Client: The target is a winged helix-turn-helix transcriptional regulator from Hyphomicrobiales: MGEKDQPRPLTTSRPALLSEGSDYVFREMIRELVDFAGRLQEIREAIARAMGLTPPQYNILMTLSQMGGDVTVTDLADRLRVSVPFIVTETRRLDTLGLLEKRGDPVDRRRVNLVLTQQALTALNDIAPLQVRVNDILFQTLGGRDLKSISRVTHGLLGSCDDALNEALAGGQPGR

The starting minibinder is: MSIEDYPFEIAKKAYLEKVAKGLDESDRDKLFDKYMKLAKSNEEVTELVVDEFIELFNYFWEKGDDYFN

Modelled complex:
Amino acid sequence: MGEKDQPRPLTTSRPALLSEGSDYVFREMIRELVDFAGRLQEIREAIARAMGLTPPQYNILMTLSQMGGDVTVTDLADRLRVSVPFIVTETRRLDTLGLLEKRGDPVDRRRVNLVLTQQALTALNDIAPLQVRVNDILFQTLGGRDLKSISRVTHGLLGSCDDALNEALAGGQPGR
Amino acid sequence: MSIEDYPFEIAKKAYLEKVAKGLDESDRDKLFDKYMKLAKSNEEVTELVVDEFIELFNYFWEKGDDYFN
Repeated sequence: MGEKDQPRPLTTSRPALLSEGSDYVFREMIRELVDFAGRLQEIREAIARAMGLTPPQYNILMTLSQMGGDVTVTDLADRLRVSVPFIVTETRRLDTLGLLEKRGDPVDRRRVNLVLTQQALTALNDIAPLQVRVNDILFQTLGGRDLKSISRVTHGLLGSCDDALNEALAGGQPGR
Repeated sequence: MSIEDYPFEIAKKAYLEKVAKGLDESDRDKLFDKYMKLAKSNEEVTELVVDEFIELFNYFWEKGDDYFN
């Protein structure tokens, strides 16, 4: 642990995020999360390329495989936090590759459902051993309690993202 | 227009008419049917083009102001 950076201003006022009055551990946690997110993205891009897919296409297939039936592009775009026109374009490309079908709803003419093809399910199954090997290396220090804690913590943090972003864009209005 | 742009451009035209005429929910089905017929006028890629038009029409109806402005 390096020497404290007094008298620099703290980056949080919450005592839970301070260690003996210092925000050093908190600042390092943020830096490491950003670095890990970038490295995780690089790894996921490599897996996507092994399937012959772009990262968005890979992410779409993985996400659809986890969602229930009756998924629309709006549902998918909301889950992935991207625009609907972007998802329309990427799902068209997946349809052309034979990995996805768009099916009109027999009852609601204004509804289109996204369905993974058998080819997509096979491709996801074929890449699974690589995903296992990569994840077992990357997360080798992660225990089951850590997984549950990280899952809970990240879910909560994601829930705060919009308010935090709005506060930053507004120039730091008090009361957050 | 290229076949890849066709559904987007048709859905955009529908959105622009909605705005220009001040259409609301009671007009939605009529507007949808009008532009669905236009989308279907290209027989070569009808099913995929139609599905994408539907997806984009719905999105622009709800979020077009945010998307285009």

Consultant: Every structure and binding effect here is a computed prediction, presumably reasonable but never measured.

Client: Does Glu55Val make the binder less effective?

Consultant: No, it is predicted to be about equally effective. Binder Glu55, in helix 3, lies against the target's Val73 and Val112 and forms a salt bridge with Lys102. Valine gives up Lys102 but touches Val88, so hydrophobic contact may offset the lost charge pair. The starting design remains the template.

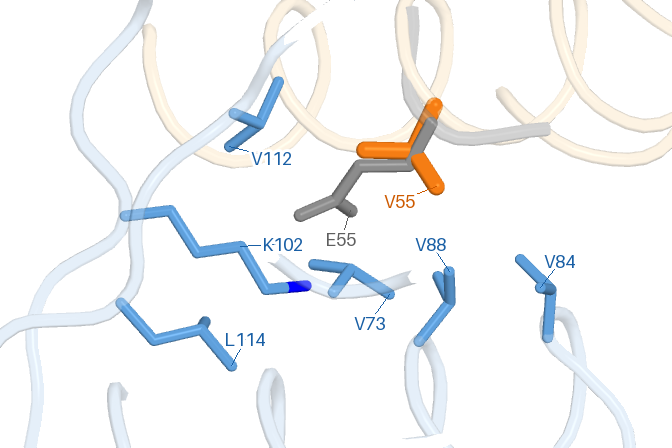
Glu55Val near target Val73, Val88, Lys102 and Val112, with the old side chain gray, the new one orange and target residues blue. Here and below, any dashes link polar atoms that lie close in one sampled model; the description keeps to bonds found in a majority of the models.

Client: What do Glu55Lys and Leu56Asp do together?

Consultant: They severely impair predicted binding, leaving no reliable bound arrangement. Lysine would bring a positive charge toward target Lys102, while aspartate would put a charge where leucine covers the target's nonpolar Pro85 and Val88. Either could be responsible, and neither is kept.

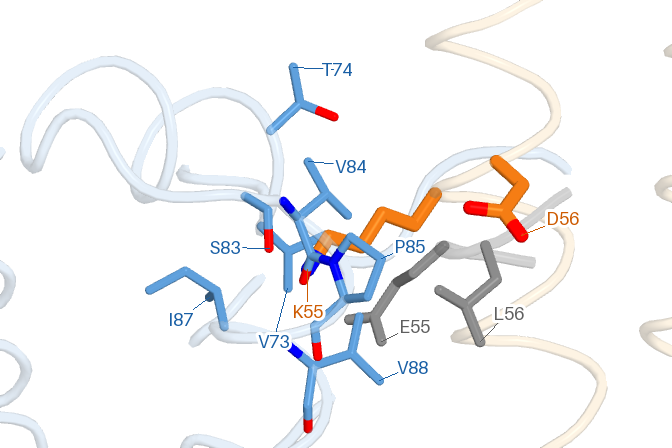
Glu55Lys and Leu56Asp laid onto the template's pose, near target Val73, Val84, Pro85 and Val88.

Client: What would you anticipate from Glu4Asp with Phe8Tyr?

Consultant: Essentially no change in predicted binding. Both sit in helix 1. Aspartate preserves the contact and backbone hydrogen bond with target Arg92. Phe8 only grazes target Pro85, and tyrosine finds no lasting partner. The template stays.

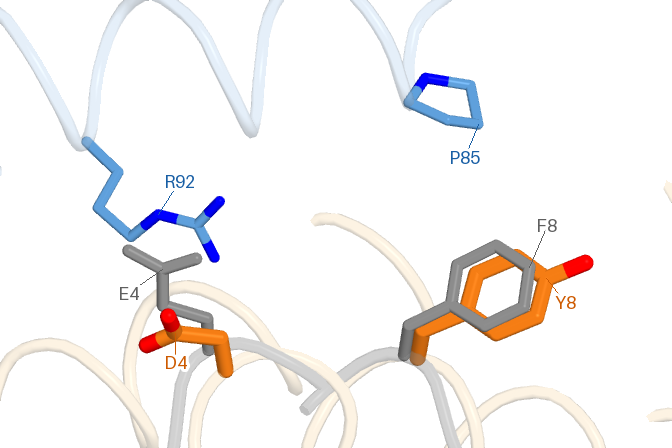
Glu4Asp and Phe8Tyr with target Pro85 and Arg92.

Client: Is Tyr59Phe tolerated without loss of affinity?

Consultant: Yes, and predicted affinity even improves. Either ring, projecting from helix 3, rests on target Val84 and Pro85. The contacts don't explain the gain, though this nonpolar patch plausibly prefers a ring without a hydroxyl. This candidate becomes the template.

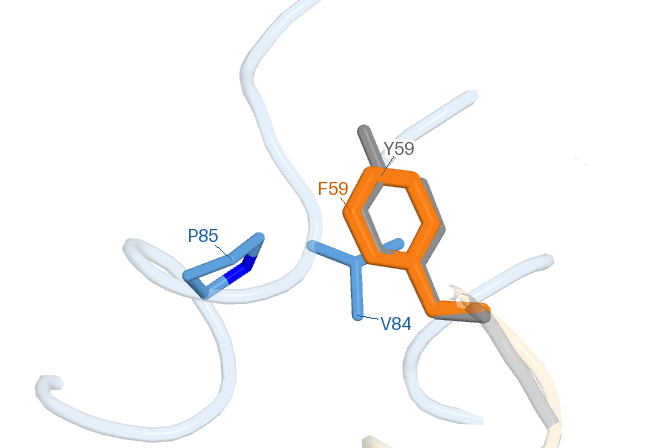
Tyr59Phe with target Val84 and Pro85.

Client: Would Asp51Phe with Glu52Asp count as affinity maturation?

Consultant: Yes, the pair raises predicted affinity. In helix 3, Asp51 touches target Lys102 and Val112, while phenylalanine extends along the strand to Arg103 and Gly104 too. Asp52 retains glutamate's contact with target Val88 and its salt bridges to Arg92 and Lys102. The ring's wider coverage may help, but this candidate can't separate the two mutations. Both enter the template.

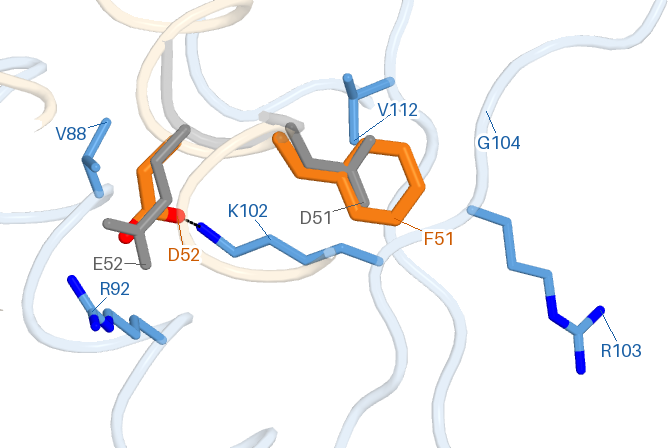
Asp51Phe and Glu52Asp with target Val88, Arg92, Lys102, Arg103, Gly104 and Val112.

Client: Is Phe51Asn neutral for binding?

Consultant: No, it is predicted to be detrimental. Asparagine still touches target Lys102 and Val112 and adds a hydrogen bond to the Lys102 backbone, but it lets go of Arg103 and Gly104. Covering the strand seems worth more than that bond, so Phe51 stays.

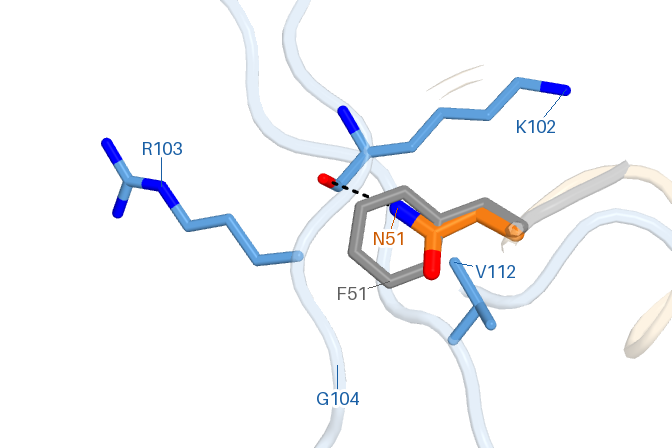
Phe51Asn with target Lys102, Arg103, Gly104 and Val112.

Client: Does Phe8Met make the binder less effective?

Consultant: Yes, far less effective in the prediction. In the current template, Phe8 rests on target Pro85, whereas methionine makes no consistent contact. That loss hardly explains so large a drop. Since tyrosine was tolerated in an earlier pair, an aromatic ring may help support the binder's own fold. Phe8 is retained.

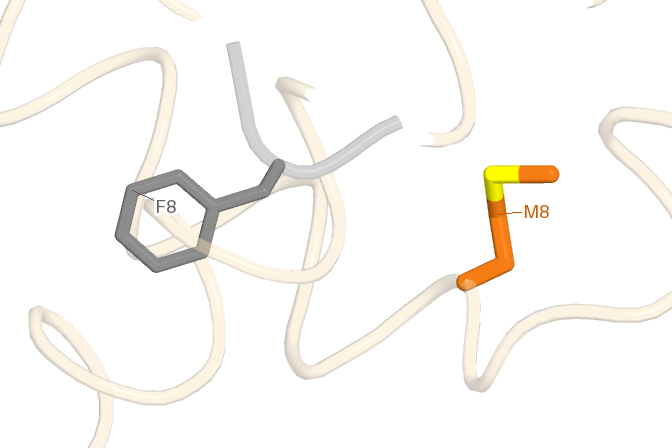
Phe8Met, with the old binder laid onto the new pose and no target residue close enough to draw.

Client: Explain what Leu56Ile does to binding.

Consultant: It sharply impairs predicted binding, and no dependable complex emerges. Leucine fits against target Pro85 and Val88. Isoleucine is just as hydrophobic but branches next to the backbone, which may spoil that fit or strain helix 3. The template keeps leucine.

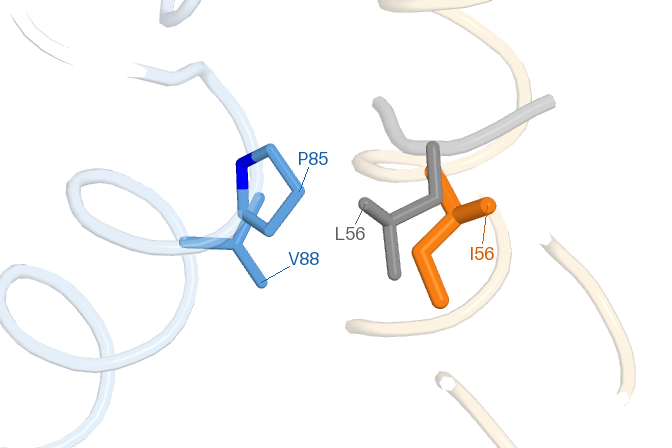
Leu56Ile with target Pro85 and Val88.

Client: What would you expect from Ala20Lys?

Consultant: An improvement in predicted binding. Neither residue at this helix 1 position has a persistent target contact, so the interface offers no explanation. The effect may be indirect, through the binder's fold or surface charge. Lys20 is carried forward.

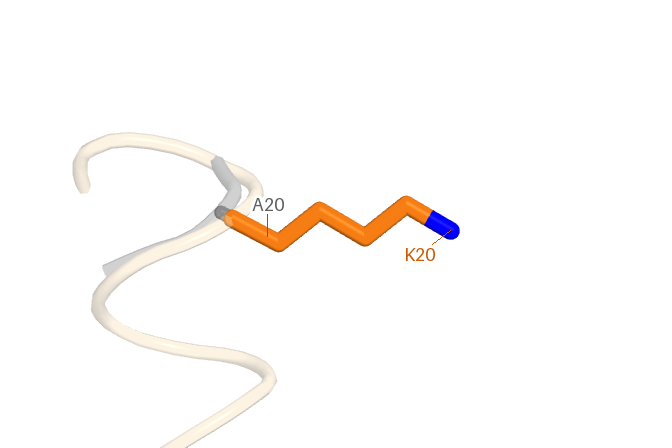
Ala20Lys, with no target residue near enough to be shown.

Client: Can the binder take Asp52Val without losing affinity?

Consultant: No, predicted affinity falls steeply, with no convincing pose left. Asp52 touches target Val88 and pairs with both Arg92 and Lys102, as glutamate did. Valine cannot form those salt bridges and is poorly suited to helices. The site appears to need an acid, and Asp52 remains.

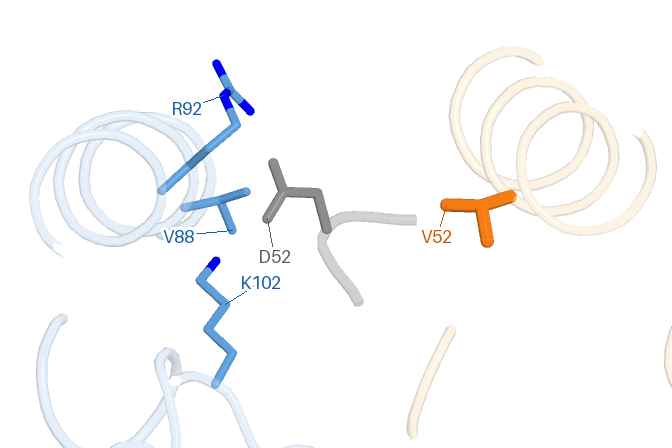
Asp52Val laid onto the template's pose, with target Val88, Arg92 and Lys102.

Client: Would Asp33Gln mature affinity?

Consultant: No, it greatly erodes predicted affinity. Asp33, in helix 2, forms a salt bridge with Arg109 in a target loop. Uncharged glutamine makes no stable contact, and the binder's Asp29 and Phe32 lose Arg109 as well. Asp33 seems to hold that arginine in place for its neighbors, and it stays.

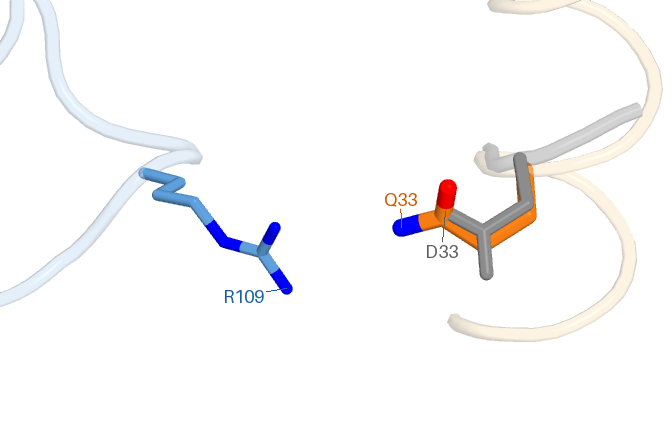
Asp33Gln with target Arg109.

Client: Is Phe32Ile with Val49Leu a neutral change?

Consultant: No, it is predicted to be beneficial. In helix 2, Phe32 leans on target Arg109 and Arg110, which isoleucine only brushes. In helix 3, Leu49 just reaches target Arg92, where valine had no regular contact. Meanwhile, binder Glu25 gains a salt bridge with Arg110, and binder Arg28 stops pressing against that like charge. Better charge pairing may explain the gain, but neither mutation can be credited alone. Both join the template.

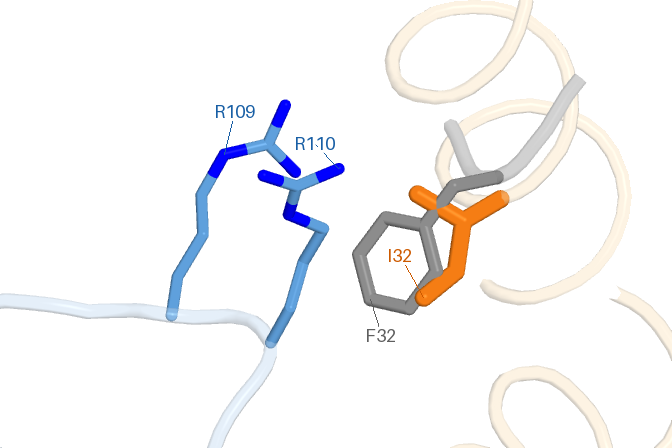
Phe32Ile with target Arg109 and Arg110.

Client: Does Phe51Asp render this template less effective?

Consultant: Yes, predicted binding is much weaker. The ring spans target Lys102, Arg103, Gly104 and Val112, while aspartate scarcely reaches Lys102. Binder Leu48 also loses Lys102, Ile54 loses Arg110, and Asp29 loses its bridge to Arg109. New contacts, including a salt bridge from binder Glu4 to target Arg93, apparently don't compensate. This reversal isolates the value of Phe51, which is kept.

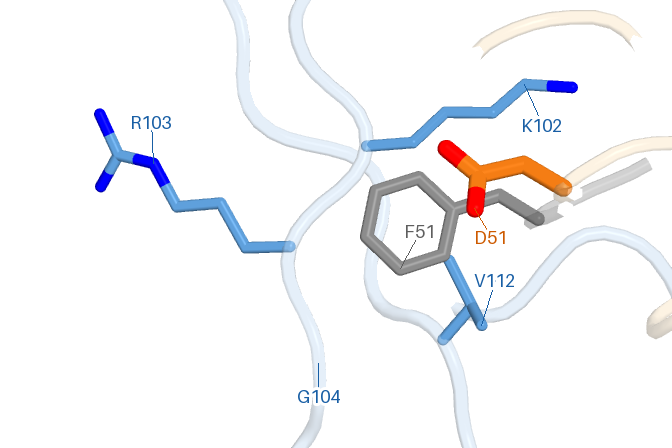
Phe51Asp with target Lys102, Arg103, Gly104 and Val112.

Client: How do Ile54Tyr and Leu56Met affect binding?

Consultant: They badly impair it in the prediction. Ile54, in helix 3, sits against target Arg110 and Val112, and tyrosine holds neither. Methionine still covers Pro85 and Val88. Binder Phe60 picks up Pro85, but Glu4 loses Arg92 and Phe51 loses Arg103. Tyrosine may be too bulky, though methionine could share the blame. Neither is adopted.

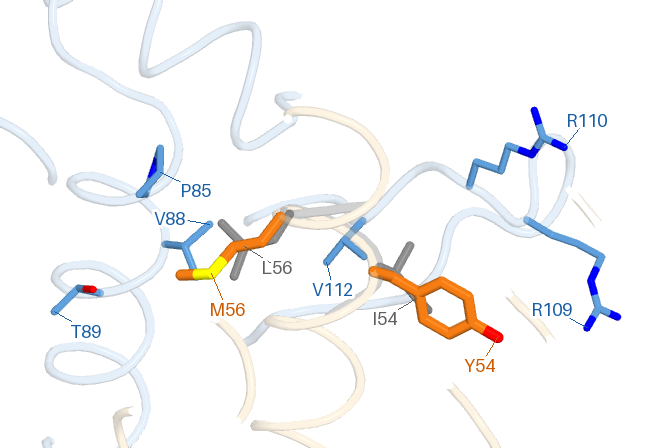
Ile54Tyr and Leu56Met with target Pro85, Val88, Arg110 and Val112.

Client: What outcome would you anticipate for Leu48Asp?

Consultant: A large decline in predicted binding. Leu48, in helix 3, nestles among target Arg92, Asp95 and Lys102. Aspartate loses that packing and sits near Asp95, which probably repels it. Binder Glu4 also loses its salt bridge to Arg92, Asp52 its packing on Arg92, and Glu55 its packing on Lys102. Leucine stays.

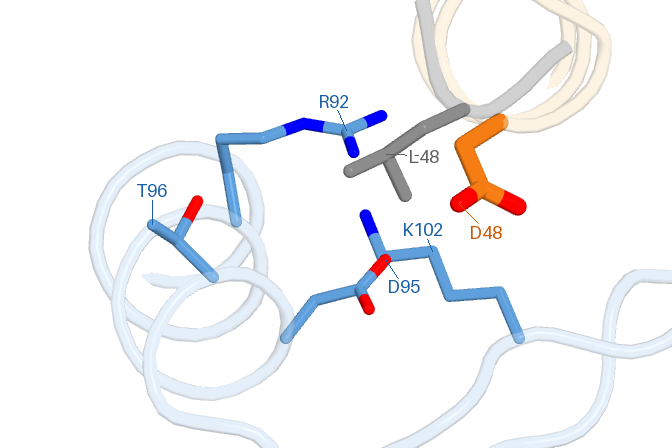
Leu48Asp with target Arg92, Asp95 and Lys102.

Client: Is Tyr6Leu with Phe51Asn tolerated?

Consultant: No, much of the predicted affinity is lost. Position 6, in helix 1, has no sustained target contact with either residue. Asn51 gives up the ring's coverage of the strand and only skims Lys102. Binder Asp29 and Asp33 lose their bridges to Arg109, and Leu48 loses Lys102, although Arg28 and Leu49 gain packing on Arg110 and Arg92, respectively. Phe51Asn was unfavorable alone in an earlier template, so it likely contributes, while the share of Tyr6Leu is unknown. The template is unchanged.

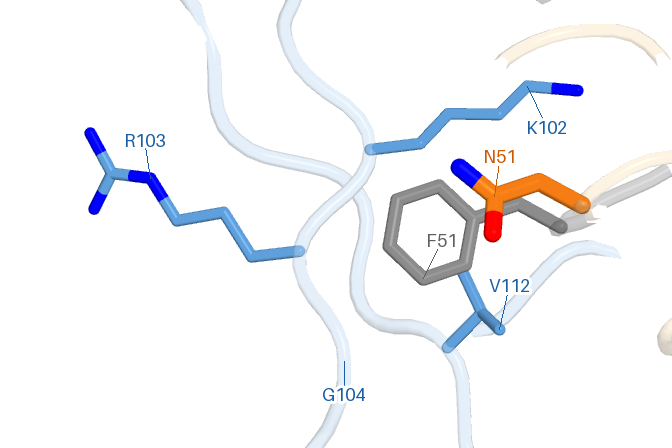
Phe51Asn with target Lys102, Arg103, Gly104 and Val112.

Client: Which design is best overall?

Consultant: The one carrying Ala20Lys, Phe32Ile, Val49Leu, Asp51Phe, Glu52Asp and Tyr59Phe. It is predicted to bind far better than the start, with a confidently modelled interface: MSIEDYPFEIAKKAYLEKVKKGLDESDRDKLIDKYMKLAKSNEEVTELLVFDFIELFNFFWEKGDDYFN

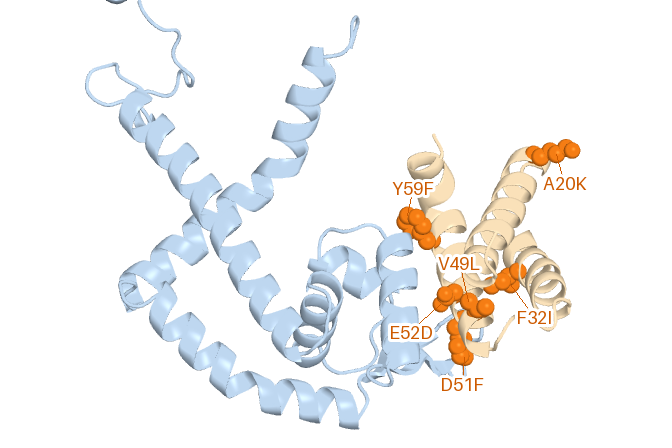
The final complex, with the target pale blue, the binder pale orange and side chains that differ from the start as orange spheres.

Client: What does this target want from a binder?

Consultant: The predictions favor a hydrophobic face on helix 3, with acids placed to meet the target's basic residues. That means Leu48 among target Arg92, Asp95 and Lys102, Phe51 across the strand from Lys102 to Gly104, and Leu56 and Phe59 over the patch formed by Val84, Pro85 and Val88. Ile54 against Val112 also looks worth keeping, though it was only changed in a pair.

They favor an acid at binder position 52 for target Arg92 and Lys102, and Asp33, supported by Glu25 and Asp29, for the loop bearing Arg109 and Arg110. Position 55 accepts glutamate or valine, and position 8 seems to need an aromatic ring. Lys20 and the Ile32 and Leu49 pair help despite little or no direct contact.

The predictions disfavor small polar residues at 51, aspartate at 48, isoleucine at 56, and removing the negative charge at 33 or 52.